Mutating a nanobody against RlmI

The starting design is a 116-residue nanobody (VHH) posed against a largely helical surface of the bacterial 23S rRNA (cytosine(1962)-C(5))-methyltransferase RlmI. The target sequence may be just one domain of that enzyme. Every structure and outcome here is a computed prediction, not a laboratory measurement.

Target sequence: MQVTLARTIEVKQAWMAKDEAVIYFGYQNHKSLFQKLLREFKEHKDFKDGYRLVTSNLPIINIKLFDEFLVWRTSNKYKR

Starting design: EVQLVESGGGLVQAGGSLRLFCAASGFTSGYYVWAWLRQAPGKRREWVALIGRSGYTRYADSVKDRFTISRDNAKNTVSLQMNSLKPEDTAIYFCARFDPPGDDLWGQGTQVTVSS

Co-folded model of the target and the binder:
Amino acid sequence: MQVTLARTIEVKQAWMAKDEAVIYFGYQNHKSLFQKLLREFKEHKDFKDGYRLVTSNLPIINIKLFDEFLVWRTSNKYKR
Amino acid sequence: EVQLVESGGGLVQAGGSLRLFCAASGFTSGYYVWAWLRQAPGKRREWVALIGRSGYTRYADSVKDRFTISRDNAKNTVSLQMNSLKPEDTAIYFCARFDPPGDDLWGQGTQVTVSS
């Protein structure tokens, strides 16, 4: 059993092909929403480095940065 | 259908500690952002701590370095360790699960009261 007490976040440890990331984040039944989120992610000044094209047909996503993006997006729902 | 049930609230002296728990009673995946929020009397509900699928955490400035959010995906639980409690931490604490495609889920809330 492992208990993590530190707030250390290891950015860029894991990259995943887009099609794998859809499954990893649980959007296999919500692919159009995933594409919208991915567009926001790759166009955001703070997160865009988490999206890369290995070839024109193989986008890869930094999983830790995408997780941070989703948390950031959620926090903005309650800024008011 | 998923229900969230909080526990662990109560009365504690300033400087003390509490650990809150939130258990999901139905099927849930790990792709949600989970959160603890609180609402003090006469105040707006505010987020306190957030945790993502890969373990990224974020805290409100007022609780940073005193509170720790954790999740256990095998048990479908989220917890909040609250240390060095202050009277201004007195509030109803809510567990929430935020789902970008669908409706957010909320627990019923658990009262935390910190006496001076």
């Amino acid at each position: 059993m492992q208990v993590t007490l530190a707030r250390t976040i290891e950015v860029k440890q894991a990259w995943m092909a887009k099609d794998e990331a859809v499954i990893y984040f649980g959007y296999q039944n919500h692919k159009s929403l995933f594409q919208k989120l991915l567009r926001e992610f790759k166009e955001h000044k703070d997160f865009k480095d988490g999206y890369r094209l290995v070839t024109s047909n193989l986008p890869i996503i930094n999983i830790k940065l995408f997780d941070e993006f989703l948390v950031w997006r959620t926090s903005n729902k309650y800024k008011r | 259908e998923v229900q969230l049930v909080e526990s662990g609230g109560g009365l504690v002296q300033a400087g003390g500690s509490l650990r809150l728990f939130c258990a999901a009673s139905g099927f849930t995946s790990g792709y949600y952002v989970w959160a603890w929020l609180r609402q003090a009397p006469g105040k707006r509900r505010e987020w306190v701590a957030l945790i993502g699928r890969s373990g990224y955490t974020r805290y409100a400035d007022s609780v940073k370095d005193r509170f720790t959010i954790s999740r256990d995906n095998a048990k479908n639980t989220v917890s909040l360790q609250m240390n060095s409690l202050k009277p201004e931490d007195t509030a109803i604490y809510f567990c929430a699960r935020f789902d970008p495609p669908g409706d957010d889920l909320w627990g019923q809330g658990t009262q935390v009261t910190v006496s001076s």

Numbering runs sequentially along each chain and follows no antibody scheme. The binder's CDR2 hydrogen-bonds to target Y24, D67 and S75, while its V33 and L50 rest on target V71. Framework residues L37, W47 and W106 join F98 of CDR3 around target Y78, and binder D104 forms a salt bridge with target K77. All mutations are in the binder, and each trial starts from the best design so far.

Trial 1. Claim: the Y31L variant is a better predicted binder than the starting design. Agree or disagree? Prediction: disagree; it is about equal. In CDR1, the tyrosine leans on target F25, whereas leucine lies against target G26 and Y27. One modest contact seems to stand in for another, and Y31 stays.

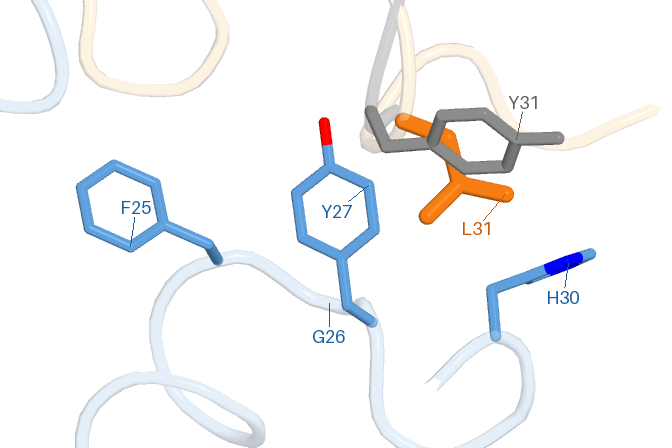
Y31L near target F25, G26, Y27 and H30, with the old binder laid onto the new pose (old side chain gray, new one orange, target residues blue). Here and below, any dashes link polar atoms that lie close in one sampled model; the text follows the consensus of the predictions, so the two can differ.

Trial 2. Does L50R/G55V raise, lower or preserve predicted binding? Prediction: it lowers it. Before the change, L50 of CDR2 covers target V71 and S75, and the backbone of G55 hydrogen-bonds to target D67. The variant cannot be placed reliably. A charge beside nonpolar V71 could be costly, as could losing glycine's flexibility, but the effects cannot be separated. Neither mutation is kept.

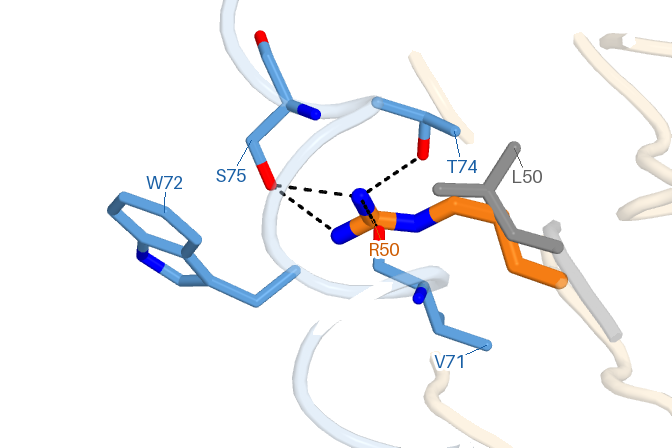
L50R with target V71, W72, T74 and S75.

Trial 3. True or false: Y32R would boost the binder's expected affinity. Prediction: true, affinity goes up. The CDR1 tyrosine has no consistent partner, while arginine donates a hydrogen bond to the backbone of target G26. Binder Y56 also settles against target D67. Arginine's long reach plausibly helps it find this target loop, and Y32R is carried forward.

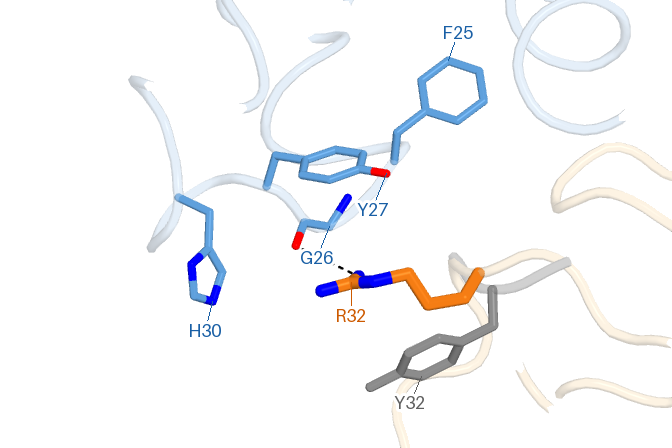
Y32R with target F25, G26, Y27 and H30.

Trial 4. Claim: S54H makes a better predicted binder than the best design so far. Agree or disagree? Prediction: agree, it binds better. This CDR2 serine hydrogen-bonds to target Y24 and, through its backbone, to target D67. Histidine keeps those bonds and lays its ring against target Y24, I63 and K64 as well as D67. It appears to fill spare room without giving up polar contacts. Binder P100 also reaches target L33, and S54H is kept.

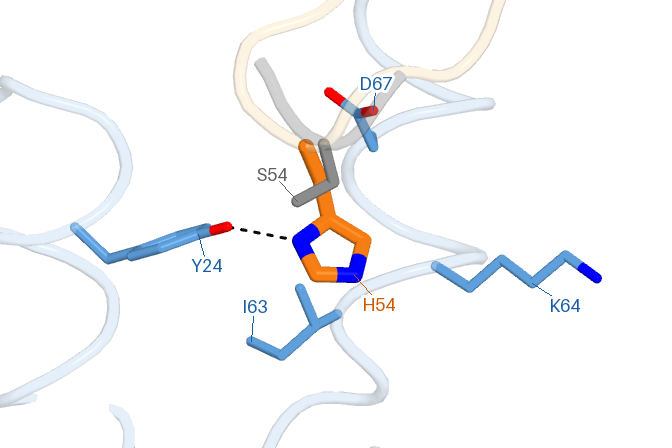
S54H with target Y24, I63, K64 and D67.

Trial 5. Does L50V raise, lower or preserve computed binding? Prediction: it lowers it. Leucine spans target V71 and S75, but the shorter valine reaches only V71. Binder V33 also loses target V71, and binder P101 loses target L33. Being nonpolar is apparently not enough at this position, so L50 stays.

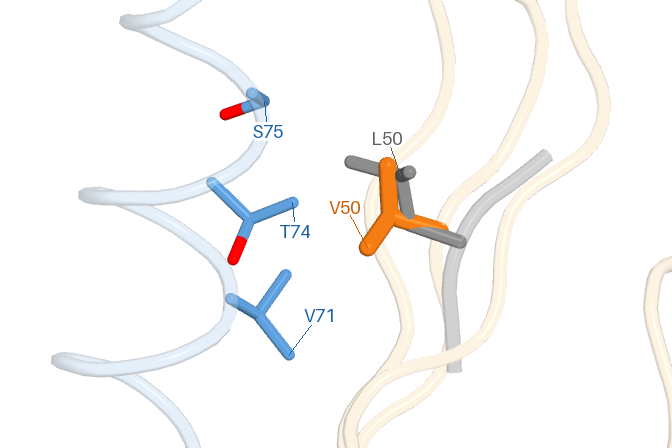
L50V with target V71, T74 and S75.

Trial 6. True or false: Y56R would increase modelled affinity. Prediction: false; affinity goes down. The CDR2 tyrosine lies across target D67, E68 and V71. Arginine keeps the backbone hydrogen bond to D67 but trades V71 for target K64, and forms no salt bridge despite the neighboring acids. Binder P100 also leaves target L33. The ring's cover of V71 probably matters more than a positive charge, and Y56 remains.

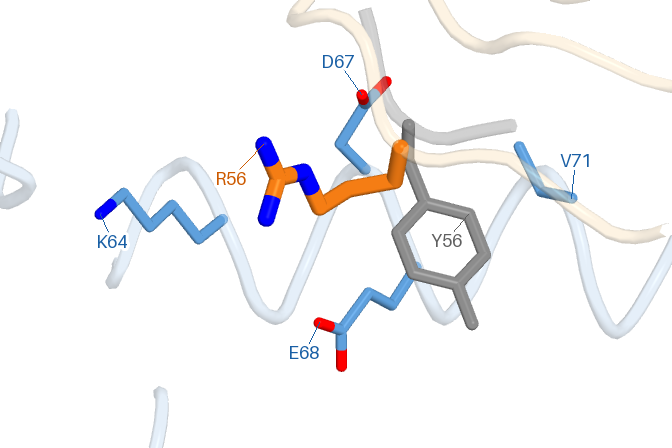
Y56R with target K64, D67, E68 and V71.

Trial 7. Claim: I51F improves predicted binding. Agree or disagree? Prediction: disagree; it binds far worse. Either side chain at this CDR2 position only grazes target V71. Elsewhere, binder R53 gains a hydrogen bond to the backbone of target F25, but R32 loses target G26 and Y27, and V33 loses target L70. Direct contacts do not explain the drop; the larger ring may disturb the binder's own loops. I51 stays.

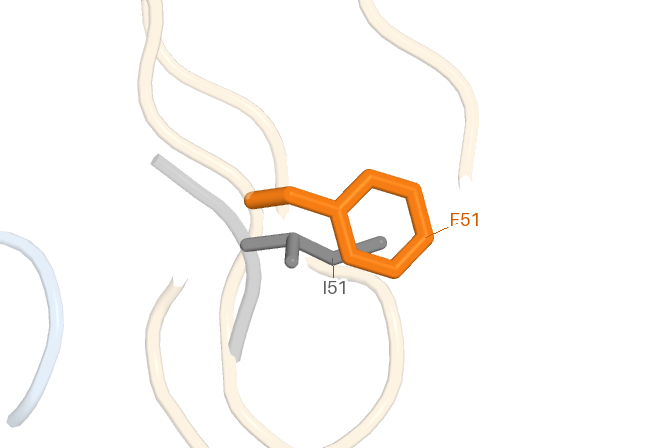
I51F, with no target residue close enough to be drawn.

Trial 8. Does Y31W/V33F raise, lower or preserve expected binding? Prediction: it lowers it sharply. In the best design so far, these CDR1 residues both meet the target, Y31 at G26 and V33 at L70, V71 and T74. With both enlarged, no dependable arrangement of the complex emerges. Crowding is plausible, though neither mutation can be singled out, and both are dropped.

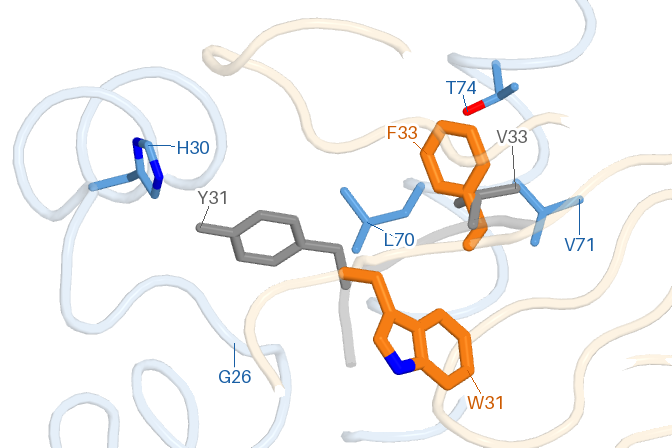
Y31W/V33F laid onto the earlier design's pose, with target G26, H30, L70, V71 and T74.

Trial 9. True or false: F98V/P101S would strengthen predicted binding. Prediction: false; affinity stays about level. In CDR3, valine touches target T74 and Y78 as phenylalanine does, while serine keeps only a faint version of proline's contact with target L33. Binder P100 moves from target L33 to target L37, and the backbone of binder D99 bonds to target K77. The loop seems able to readjust without a ring at 98. The pair is not adopted.

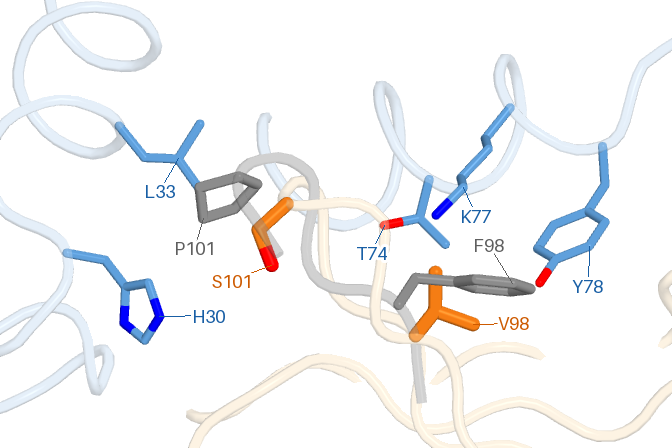
F98V/P101S with target H30, L33, T74, K77 and Y78.

Trial 10. Claim: V33Q/F98D is a better modelled binder than the best design so far. Agree or disagree? Prediction: agree, it binds better. Q33 stays against target V71 and T74, adding hydrogen bonds to T74 and the backbone of target L70. D98 exchanges the ring's contacts with target T74 and Y78 for a salt bridge to target K77. Meanwhile, binder R32 loses its bond to target G26, and P100 leaves target L33. Both mutations go forward, though this trial alone cannot divide the credit.

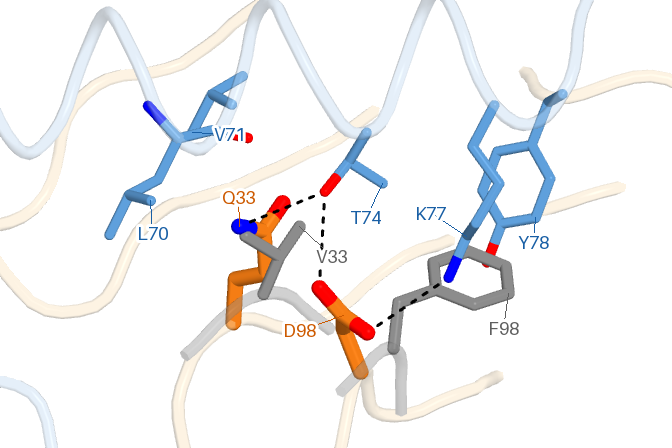
V33Q/F98D with target L70, V71, T74, K77 and Y78.

Trial 11. Does the reversion R32Y raise, lower or preserve predicted binding? Prediction: it roughly preserves it. Arginine now touches and hydrogen-bonds to target Y27. Tyrosine again finds no lasting partner, but binder P100 moves against Y27, which may compensate. Arginine's earlier advantage seems to depend on its surroundings. With no gain from reverting, R32 stays.

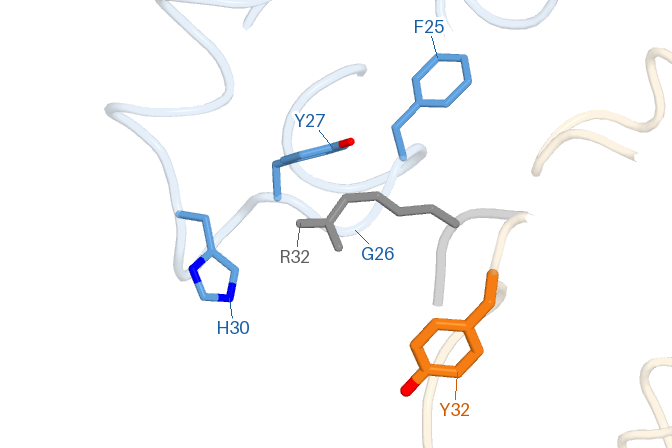
R32Y with target F25, G26, Y27 and H30.

Trial 12. True or false: L50F would boost computed affinity. Prediction: false; affinity goes down. Leucine here meets target V71, T74, S75 and Y78, and phenylalanine meets the same residues. Its neighbors suffer, however: binder Q33 no longer rests on target T74, and W47 no longer rests on target S75 and Y78. Since valine also does worse, this spot seems sized for leucine, which is retained.

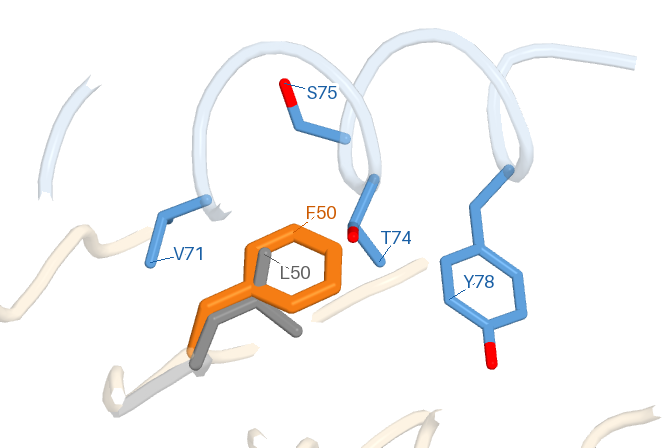
L50F with target V71, T74, S75 and Y78.

Trial 13. Claim: the reversion Q33V gives a better predicted binder. Agree or disagree? Prediction: agree, it binds better. Valine gives up glutamine's hydrogen bonds and nestles against target L70, V71 and T74. Binder Y31 gains target F25 and G26, and D98 gains contact with target T74, although R58 loses target V71. A compact nonpolar group apparently suits this patch better. Q33V is kept, leaving F98D as the only change from the trial 4 design, so the aspartate earns the credit for trial 10.

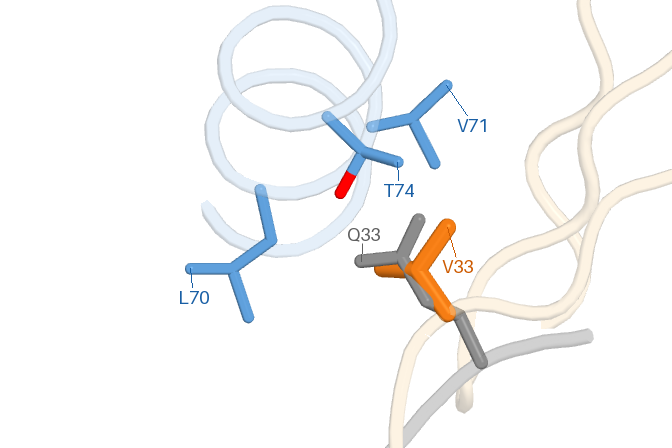
Q33V with target L70, V71 and T74.

Trial 14. Does R58L/P100Q raise, lower or preserve modelled binding? Prediction: it more or less preserves it. In CDR2, position 58 trades a hydrogen bond to target S75 for nonpolar contact with target V71. In CDR3, position 100 trades contact with target L33 for a hydrogen bond to target R73. Binder Y31 also loses target F25. Gains and losses appear to balance, and neither mutation is adopted.

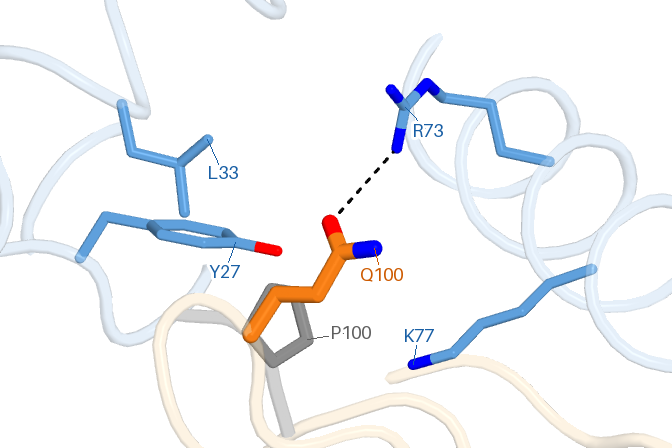
P100Q with target Y27, L33, R73 and K77.

Trial 15. True or false: G52H/D98Y would increase expected affinity. Prediction: false; affinity falls steeply. G52 of CDR2 just brushes target D67 and V71, while D98 hydrogen-bonds to target T74 and pairs with target K77. The variant has no trustworthy placement on the target. Histidine may not fit where glycine sits, and tyrosine cannot form the salt bridge, but their shares of the loss are unknown. Both are discarded.

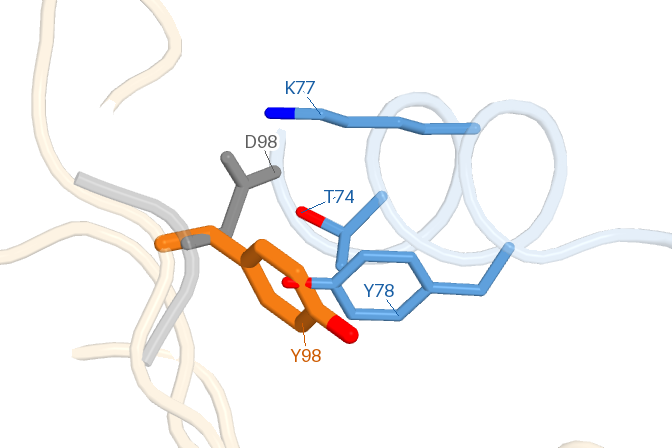
D98Y laid onto the earlier design's pose, with target T74, K77 and Y78.

Trial 16. Claim: P100Q alone makes a better predicted binder. Agree or disagree? Prediction: disagree; it is about equal. Proline's contact with target L33 again gives way to glutamine's hydrogen bond with target R73. Either interaction seems to serve at this part of CDR3, and P100 stays.

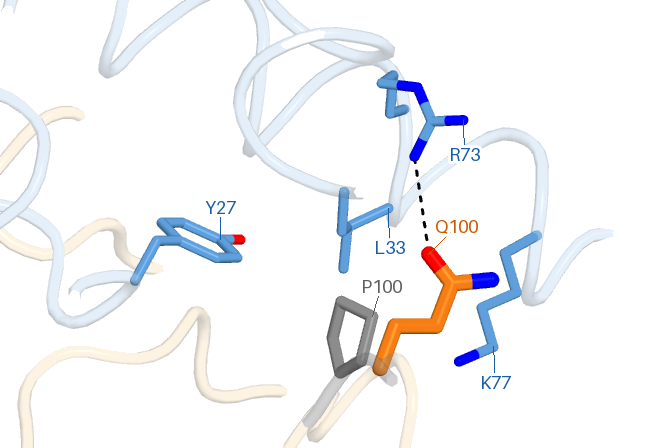
P100Q with target Y27, L33, R73 and K77.

Trial 17. Does R58L alone raise, lower or preserve computed binding? Prediction: it leaves it about the same. Leucine forfeits the hydrogen bond to target S75 and leans on target V71. Binder R32 picks up target Y27, and L50 picks up target T74. Together with trial 16, this suggests that the level result of trial 14 hides no opposing effects. R58 stays.

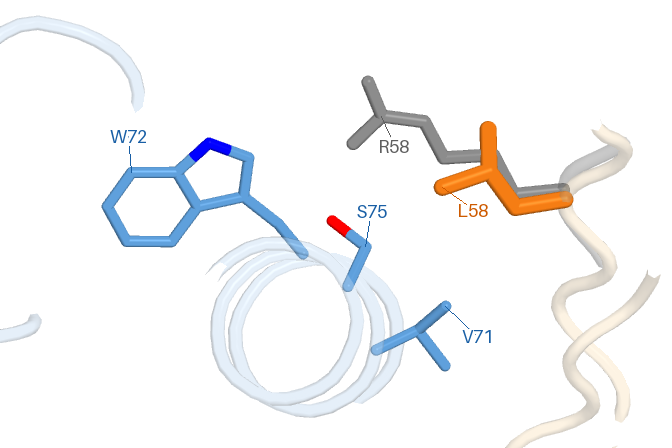
R58L with target V71, W72 and S75.

The best design overall comes from trial 13 and differs from the start by Y32R/S54H/F98D. It is predicted to bind far better than the starting design, and its interface is modelled with confidence.

Final design: EVQLVESGGGLVQAGGSLRLFCAASGFTSGYRVWAWLRQAPGKRREWVALIGRHGYTRYADSVKDRFTISRDNAKNTVSLQMNSLKPEDTAIYFCARDDPPGDDLWGQGTQVTVSS

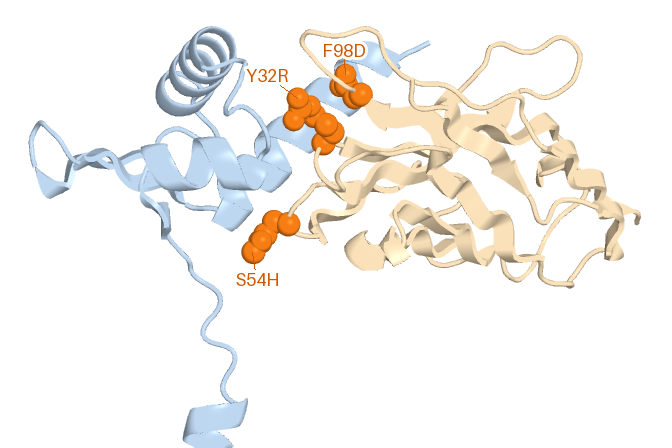
The whole final complex, with the target pale blue, the binder pale orange and the side chains that differ from the start as orange spheres.

The predictions favor a binder that fits closely along the target helix around V71 and makes polar contacts on either side. Facing target L70, V71, T74 and S75, they favor a compact valine at binder position 33 and a leucine at 50, with a tyrosine at 56 covering V71 and E68. At one side, histidine at 54 combines hydrogen bonding and ring contact near target Y24, I63 and K64, while the CDR2 backbone bonds to target D67. At the other, aspartate at 98 joins D104 in pairing with target K77, and binder L37, W47 and W106 surround target Y78. Arginine at 32 can reach the backbone of target F25 and G26, though its benefit depends on context. Binder positions 31, 58 and 100 tolerate the replacements tried singly.

The predictions disfavor valine or phenylalanine at binder position 50, phenylalanine at 51, arginine at 56 and glutamine at 33. They also warn against L50R/G55V, Y31W/V33F and G52H/D98Y, pairs that add bulk at the interface, without showing which member of each is responsible.